Scientist: The starting design is an antibody Fv against a PapB/FocB family fimbrial expression transcriptional regulator from Escherichia coli.

Target: MKLDEYIIDDRQNYSFPITRKGKITAGALPEEHFWLLIDISPIYSEKLIKAMQEHLVYGIPRKEVCEKHRVSNSYLSTGLNKLYHVNRTILKIISFYHEAKENS

Starting design: VH: QITLKESGPTLVKPTQTLTLTCSFSGFSSSFLFLTAGWIRQPPGKALEWLALIKAAGTEIHTTSLKTRLTISKDTSKNQVVLTMTNMDPVDTATYYCAYHNQLDEDQGPTVIIWGQGTTVTVSS VL: ELVLTQPPSVSAAPGQKVTISCSGSSSNIGSYGVSWYQQLPGTAPKLLIYDNNKRPSGIPDRFSGSKSGTSATLGITGLQTGDEADYYCGTDDSSTGETVFGGGTELTVL

How does it sit?

Colleague: Every structure and binding effect here is a computational judgment, not a measurement. H: and L: mark the binder's heavy and light chains, target residues have no prefix, and numbering is sequential along each chain. In the model, CDR-H1 lies against the helical residues Trp35, Ile49 and Lys50, CDR-H2 gathers around Asp39, and CDR-H3 follows the stretch from Pro42 to Glu46 and reaches Tyr75.

Scientist: Take glutamine in place of H:Phe33, which rests on Trp35, Ile49 and Lys50, and methionine in place of H:Gln102, which hydrogen-bonds to the backbone of Pro42, Tyr44 and Ser45. Is that a weaker or stronger partner?

Colleague: Much weaker, the prediction suggests. No reliable pose emerges. Losing either the aromatic packing or the amide's hydrogen bonds could be responsible.

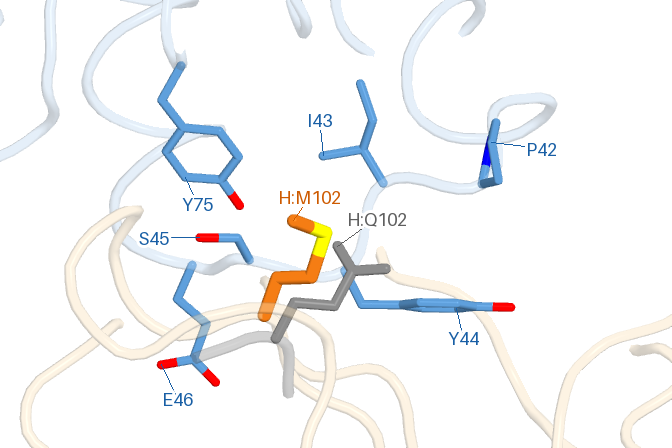
Methionine in place of H:Gln102, overlaid on the earlier pose near Pro42, Tyr44 and Ser45, with the old side chain gray, the new orange and target residues blue. Throughout, dashed lines are the polar contacts of just the one model drawn; some don't hold up in repeat predictions, and the text doesn't count them.

Scientist: What is expected of leucine in place of H:Phe33, serine in place of H:Pro109 and glutamate in place of L:Asp92? The phenylalanine covers the Trp35 patch, the proline touches Tyr44, and the aspartate has no stable target contact.

Colleague: Binding is likely to be greatly impaired, and the placement is uncertain. Both heavy-chain substitutions shrink nonpolar surfaces, which may matter, but the three effects cannot be separated.

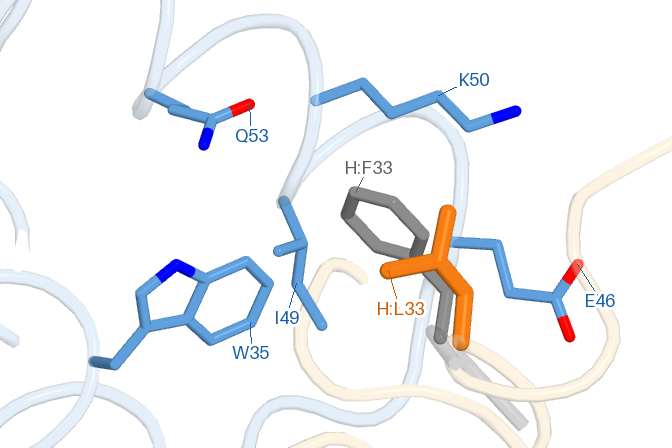
Leucine in place of H:Phe33, overlaid on the earlier pose near Trp35, Ile49 and Lys50.

Scientist: Does histidine in place of L:Asp92, that same noncontacting residue, give tighter binding on its own?

Colleague: Yes, far tighter in the prediction, so this becomes the parent, the design that further substitutions build on. The histidine makes no lasting target contact either. Elsewhere, H:Ala55 gains contact with Trp35 and Asp39, and H:Ala56 with Leu36, while H:Thr35 leaves Tyr44 and H:Gln102 loses its bonds to the Tyr44 and Ser45 backbone. The effect is presumably indirect, and the contacts don't show how it arises.

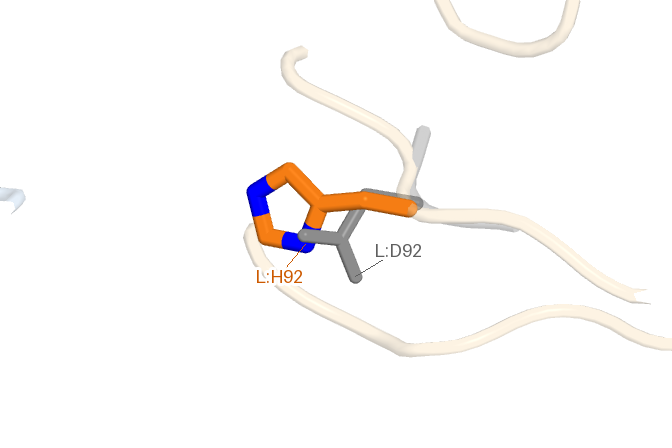
Histidine in place of L:Asp92, with the old binder overlaid on the new pose and no target residue near enough to draw.

Scientist: H:Asn101 hydrogen-bonds to the Glu46 backbone, and H:Leu103 grazes Lys47. Should I expect glutamate in place of the first and asparagine in place of the second to leave binding intact, or change it?

Colleague: Expect a large change for the worse. The model finds no convincing pose. A carboxylate beside Glu46 could be repelled, though the other substitution may contribute.

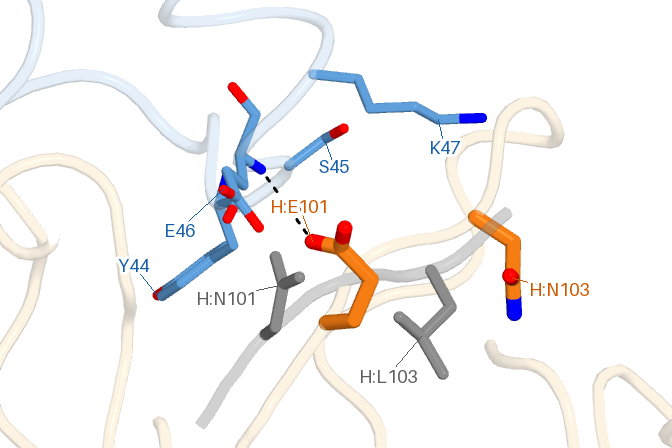
Glutamate in place of H:Asn101 and asparagine in place of H:Leu103, near Glu46 and Lys47.

Scientist: With just arginine in place of H:Asn101, against Glu46, is the design weaker or stronger?

Colleague: Far weaker, as computed, again without a dependable pose. Since the opposite charge also fares badly, I infer that asparagine's compact size and hydrogen bonding matter more than charge.

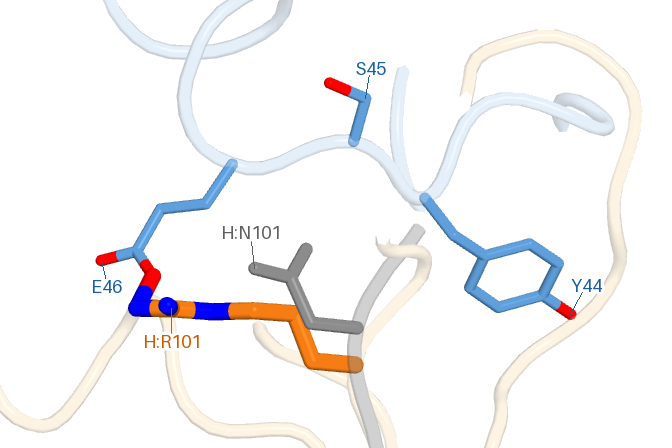
Arginine in place of H:Asn101, near Tyr44, Ser45 and Glu46.

Scientist: Give me the expected outcome for arginine in place of H:Lys54 and isoleucine in place of H:Ala56. The lysine bonds to the backbone of Asp39 and Ser41, and the alanine touches Trp35, Leu36 and Asp39.

Colleague: Likely improved, and both carry forward. The arginine bonds to the backbone of Ile38, Ser41 and Ile43, the isoleucine keeps alanine's contacts, and H:Thr35 regains Tyr44. Arginine's broad guanidinium group plausibly suits this cluster of carbonyls, although neither substitution is tested alone.

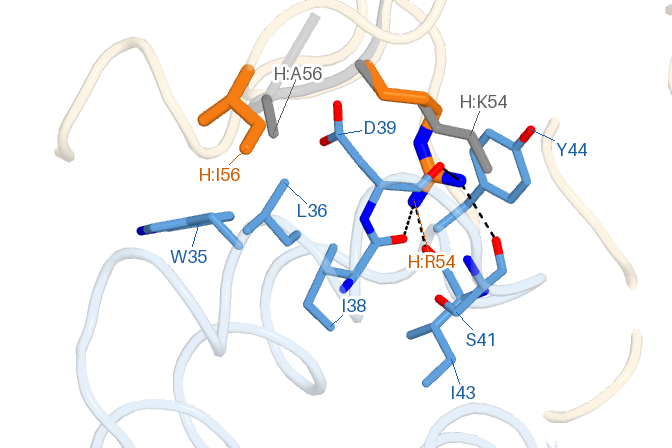
Arginine in place of H:Lys54 and isoleucine in place of H:Ala56, near Trp35, Asp39, Ser41 and Ile43.

Scientist: Between those residues, H:Ala55 touches Trp35 and Asp39. Does a design with lysine in place of H:Arg54, leucine in place of H:Ala55 and phenylalanine in place of H:Ile56 bind more tightly?

Colleague: No, predicted binding is much weaker, and the pose is unresolved. Lysine was accommodated earlier, so the leucine and phenylalanine may fit poorly together, on top of any cost of losing arginine.

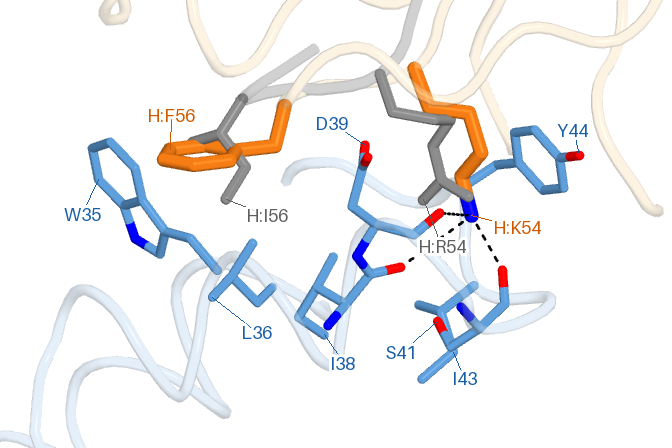
Lysine in place of H:Arg54 and phenylalanine in place of H:Ile56, near Trp35, Leu36, Asp39 and Ser41.

Scientist: Consider histidine in place of H:Ala55 and alanine in place of H:Ile56, both on Trp35, plus serine in place of H:Asp104, which brushes Tyr75. Is binding left intact, or changed?

Colleague: Changed for the better, by prediction, making this the parent. The histidine reaches Ile38 and Ile49 as well as Trp35 and keeps the backbone bond to Asp39. Alanine retains isoleucine's contacts, and serine has no consistent partner. H:Phe33 adds Gln53, while H:Thr35 loses Tyr44. The histidine ring may fill a nonpolar hollow, but the gain belongs to the set.

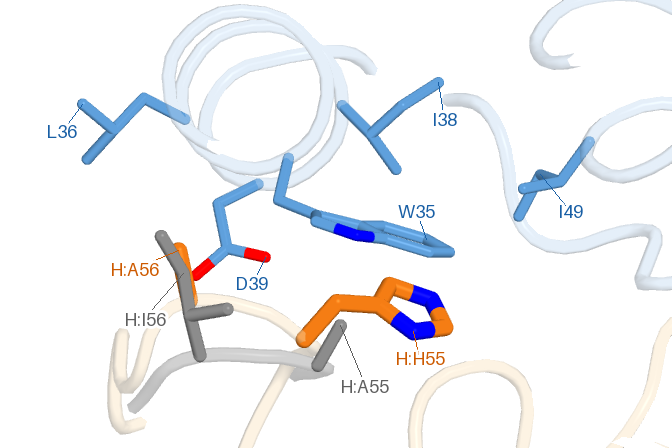
Histidine in place of H:Ala55 and alanine in place of H:Ile56, near Trp35, Ile38 and Ile49.

Scientist: Now take methionine in place of H:Phe33 on the Trp35 patch, tyrosine in place of H:Gln102 and isoleucine in place of H:Pro109. Both of the latter positions lie against Tyr44, and the glutamine also bonds to Tyr75. Weaker or stronger?

Colleague: Much weaker, it appears from the model, with no trustworthy arrangement to inspect. These surfaces may need particular shapes beyond mere hydrophobicity, though no single substitution can be blamed.

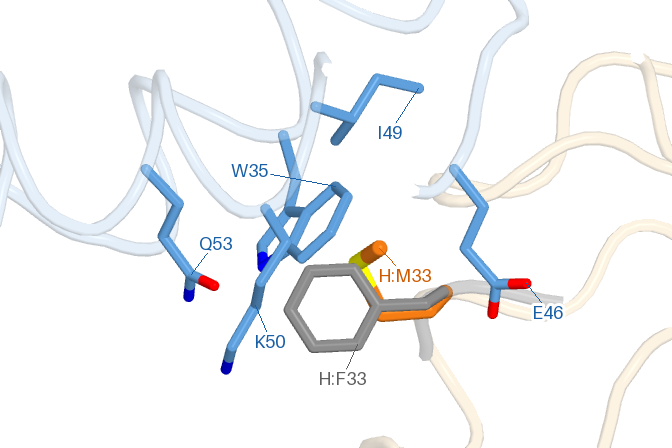
Methionine in place of H:Phe33, near Trp35, Ile49, Lys50 and Gln53.

Scientist: What is the forecast for serine in place of H:Arg54, which bonds to the backbone of Ile38, Asp39, Ser41 and Ile43, with arginine in place of H:Asn101 at Glu46?

Colleague: Likely severely impaired relative to the parent, with no settled pose. Serine is probably too short to span those carbonyls, but H:Arg101 was already damaging alone, so serine's share is unknown.

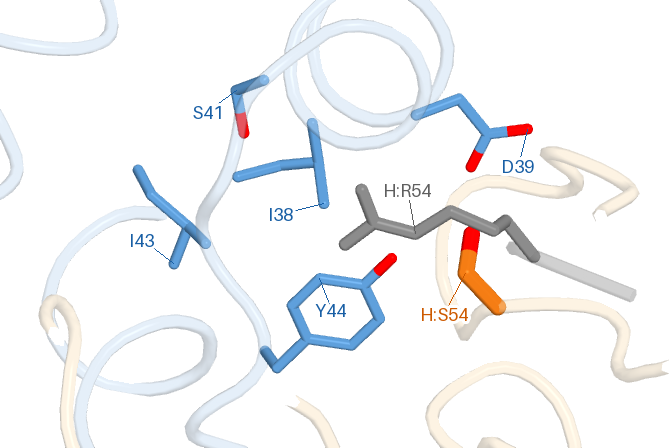
Serine in place of H:Arg54, overlaid on the earlier pose near Ile38, Asp39, Ser41 and Ile43.

Scientist: H:Leu32 touches Trp35, H:His55 touches Trp35, Ile38 and Ile49, and H:Glu105 leans on Tyr75. Is binding tighter with phenylalanine, serine and glycine in their respective places?

Colleague: No, it is predicted to be weaker. Phenylalanine keeps Trp35 and the glycine backbone bonds to Tyr75, but serine misses both isoleucines. Contacts with Leu36 and Gln53 disappear, as does the H:Gln102 bond to Tyr75. These losses seem to outweigh H:Thr35 returning to Tyr44 and a new salt bridge between H:Asp106 and Lys82.

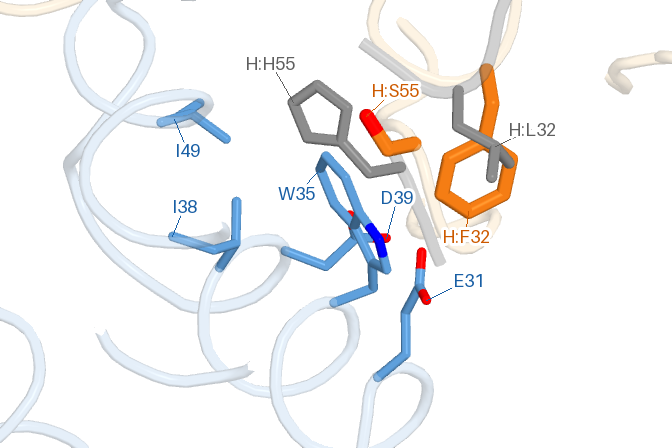
Serine in place of H:His55 and phenylalanine in place of H:Leu32, near Trp35, Ile38 and Ile49.

Scientist: Should I expect any change from tyrosine in place of H:Arg54, isoleucine in place of H:Thr58 and valine in place of H:Glu105? The arginine holds the backbone around Ser41, the threonine hydrogen-bonds to Asp39, and the glutamate meets Tyr75.

Colleague: Expect binding to become far worse. The binder cannot be placed with confidence. Tyrosine cannot reproduce arginine's spread of hydrogen bonds and isoleucine lacks threonine's hydroxyl, so the polar network around Asp39 may come apart.

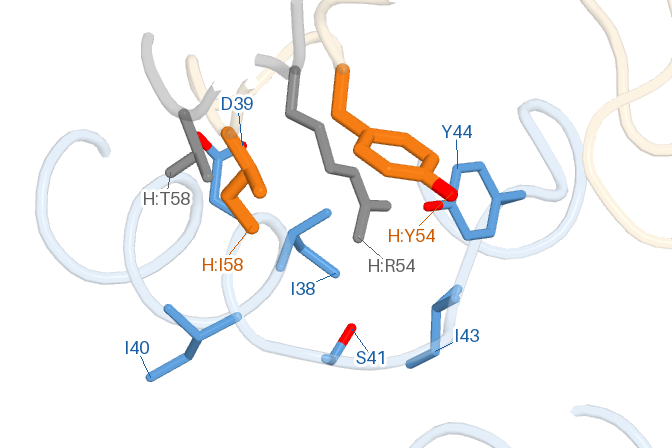
Tyrosine in place of H:Arg54 and isoleucine in place of H:Thr58, overlaid on the earlier pose near Asp39, Ser41 and Tyr44.

Scientist: Does proline in place of H:His55, which packs in the Trp35 hollow and bonds to Asp39, make a weaker or stronger partner?

Colleague: Weaker, according to the prediction. Proline keeps Trp35 but loses Ile38, Ile49 and the bond to Asp39. H:Phe33 picks up Glu46, and H:Gln102 loses its Tyr75 bond. Proline has little reach and no backbone NH to donate, and both shortcomings probably count.

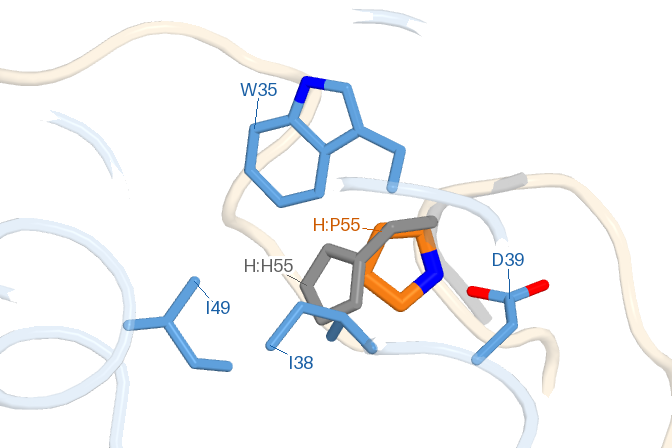
Proline in place of H:His55, near Trp35, Ile38, Asp39 and Ile49.

Scientist: What is expected for arginine in place of H:Thr58, whose backbone and side chain both bond to Asp39?

Colleague: Likely comparable binding, so the parent stays. The bond from its backbone survives, and the arginine side chain bonds to the Asp39 backbone without forming a salt bridge. This position may work largely through its main chain.

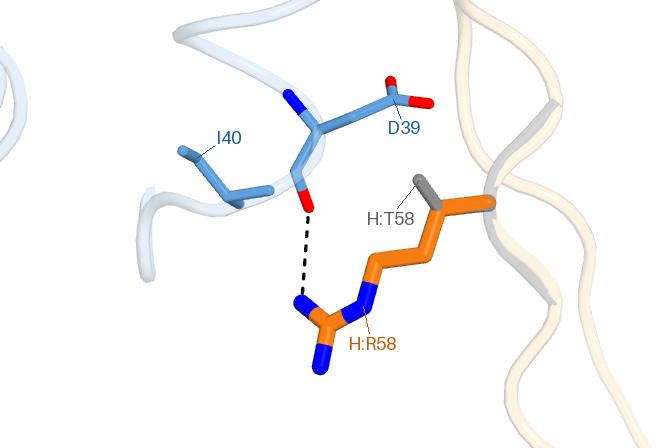
Arginine in place of H:Thr58, near Asp39 and Ile40.

Scientist: Do arginine in place of H:Phe33 and phenylalanine in place of H:His55 tighten binding? Both existing rings touch Trp35 and Ile49.

Colleague: No, computed binding is weaker. H:Phe55 keeps histidine's contacts and adds Tyr44 and Glu46, but H:Arg33 retains only Trp35, giving up Ile49, Lys50 and Gln53. H:Leu32 also leaves Trp35. The arginine looks the likelier cause, though that remains an inference.

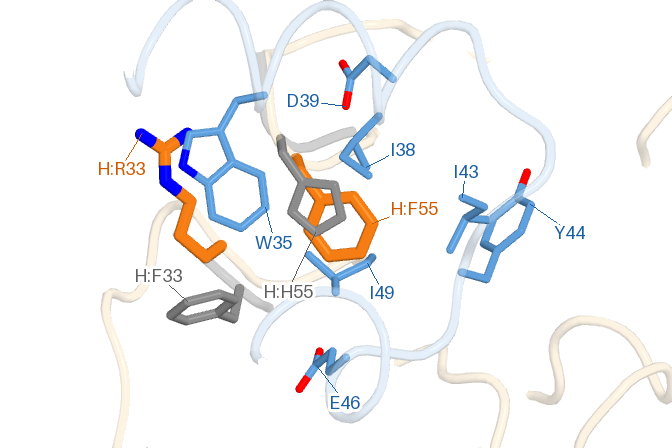
Phenylalanine in place of H:His55 and arginine in place of H:Phe33, near Trp35, Tyr44 and Ile49.

Scientist: H:Leu34 skims Glu46, while H:Tyr99 and H:Asn101 hydrogen-bond to it. Would phenylalanine, isoleucine and glutamine in their respective places leave binding intact, or change it?

Colleague: The predicted change is sharply for the worse. Phenylalanine stays marginal and isoleucine loses hold of the target, although glutamine bonds to both the backbone and side chain of Glu46. H:Ser29 also gains a bond to Glu46, and H:Gln102 to Tyr44. Losing tyrosine's ring and hydroxyl may be costly, but the contacts don't explain so large a drop.

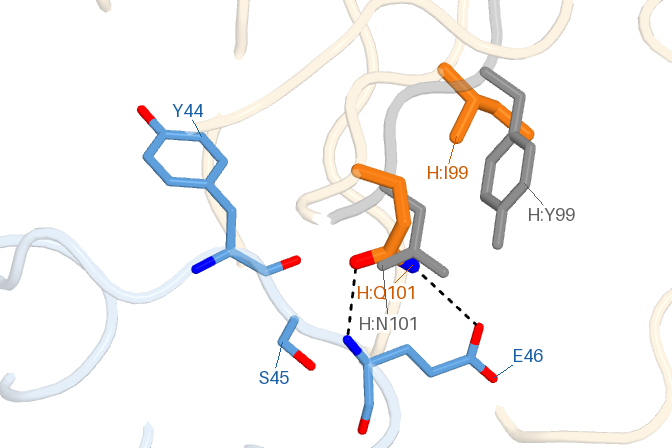
Glutamine in place of H:Asn101 and isoleucine in place of H:Tyr99, near Tyr44, Ser45 and Glu46.

Scientist: Which design comes out best overall?

Colleague: The current parent, which is predicted to bind far better than the start. It differs by L:His92, H:Arg54, H:His55 and H:Ser104, with H:Ala56 back as it began.

Final design: VH: QITLKESGPTLVKPTQTLTLTCSFSGFSSSFLFLTAGWIRQPPGKALEWLALIRHAGTEIHTTSLKTRLTISKDTSKNQVVLTMTNMDPVDTATYYCAYHNQLSEDQGPTVIIWGQGTTVTVSS VL: ELVLTQPPSVSAAPGQKVTISCSGSSSNIGSYGVSWYQQLPGTAPKLLIYDNNKRPSGIPDRFSGSKSGTSATLGITGLQTGDEADYYCGTHDSSTGETVFGGGTELTVL

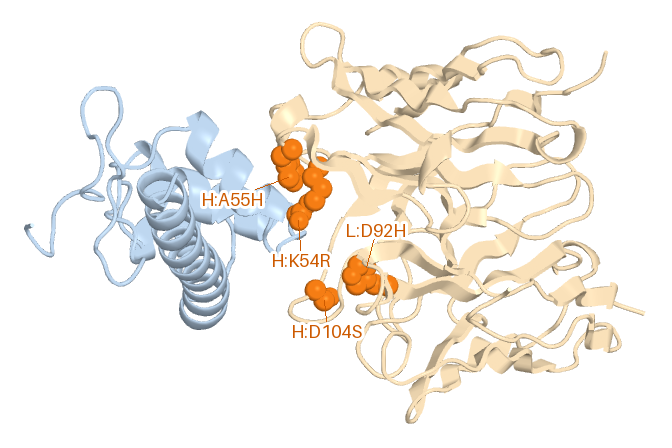
The whole final complex, with the target pale blue, the binder pale orange and side chains that differ from the start as orange spheres.

Scientist: So what does this target want from a binder?

Colleague: The predictions favor rings over the helical patch at Trp35 and Ile49, supplied by H:Phe33 and H:His55. They favor a long hydrogen-bond donor, H:Arg54, for the backbone between Ile38 and Ile43, while the main chain from H:His55 to H:Thr58 holds Asp39. Alanine suffices at H:56, and H:58 accepts threonine or arginine. At Glu46 they favor H:Tyr99 and the small, neutral H:Asn101, with H:Gln102 and H:Pro109 against Tyr44. Away from the contact surface, they strongly prefer histidine to aspartate at L:92.

The clearest things to avoid are arginine at H:101 and proline at H:55, each unfavorable alone. Designs that remove the H:Phe33 ring or replace H:Arg54 also consistently have weaker predicted binding, though that evidence comes only from combined substitutions.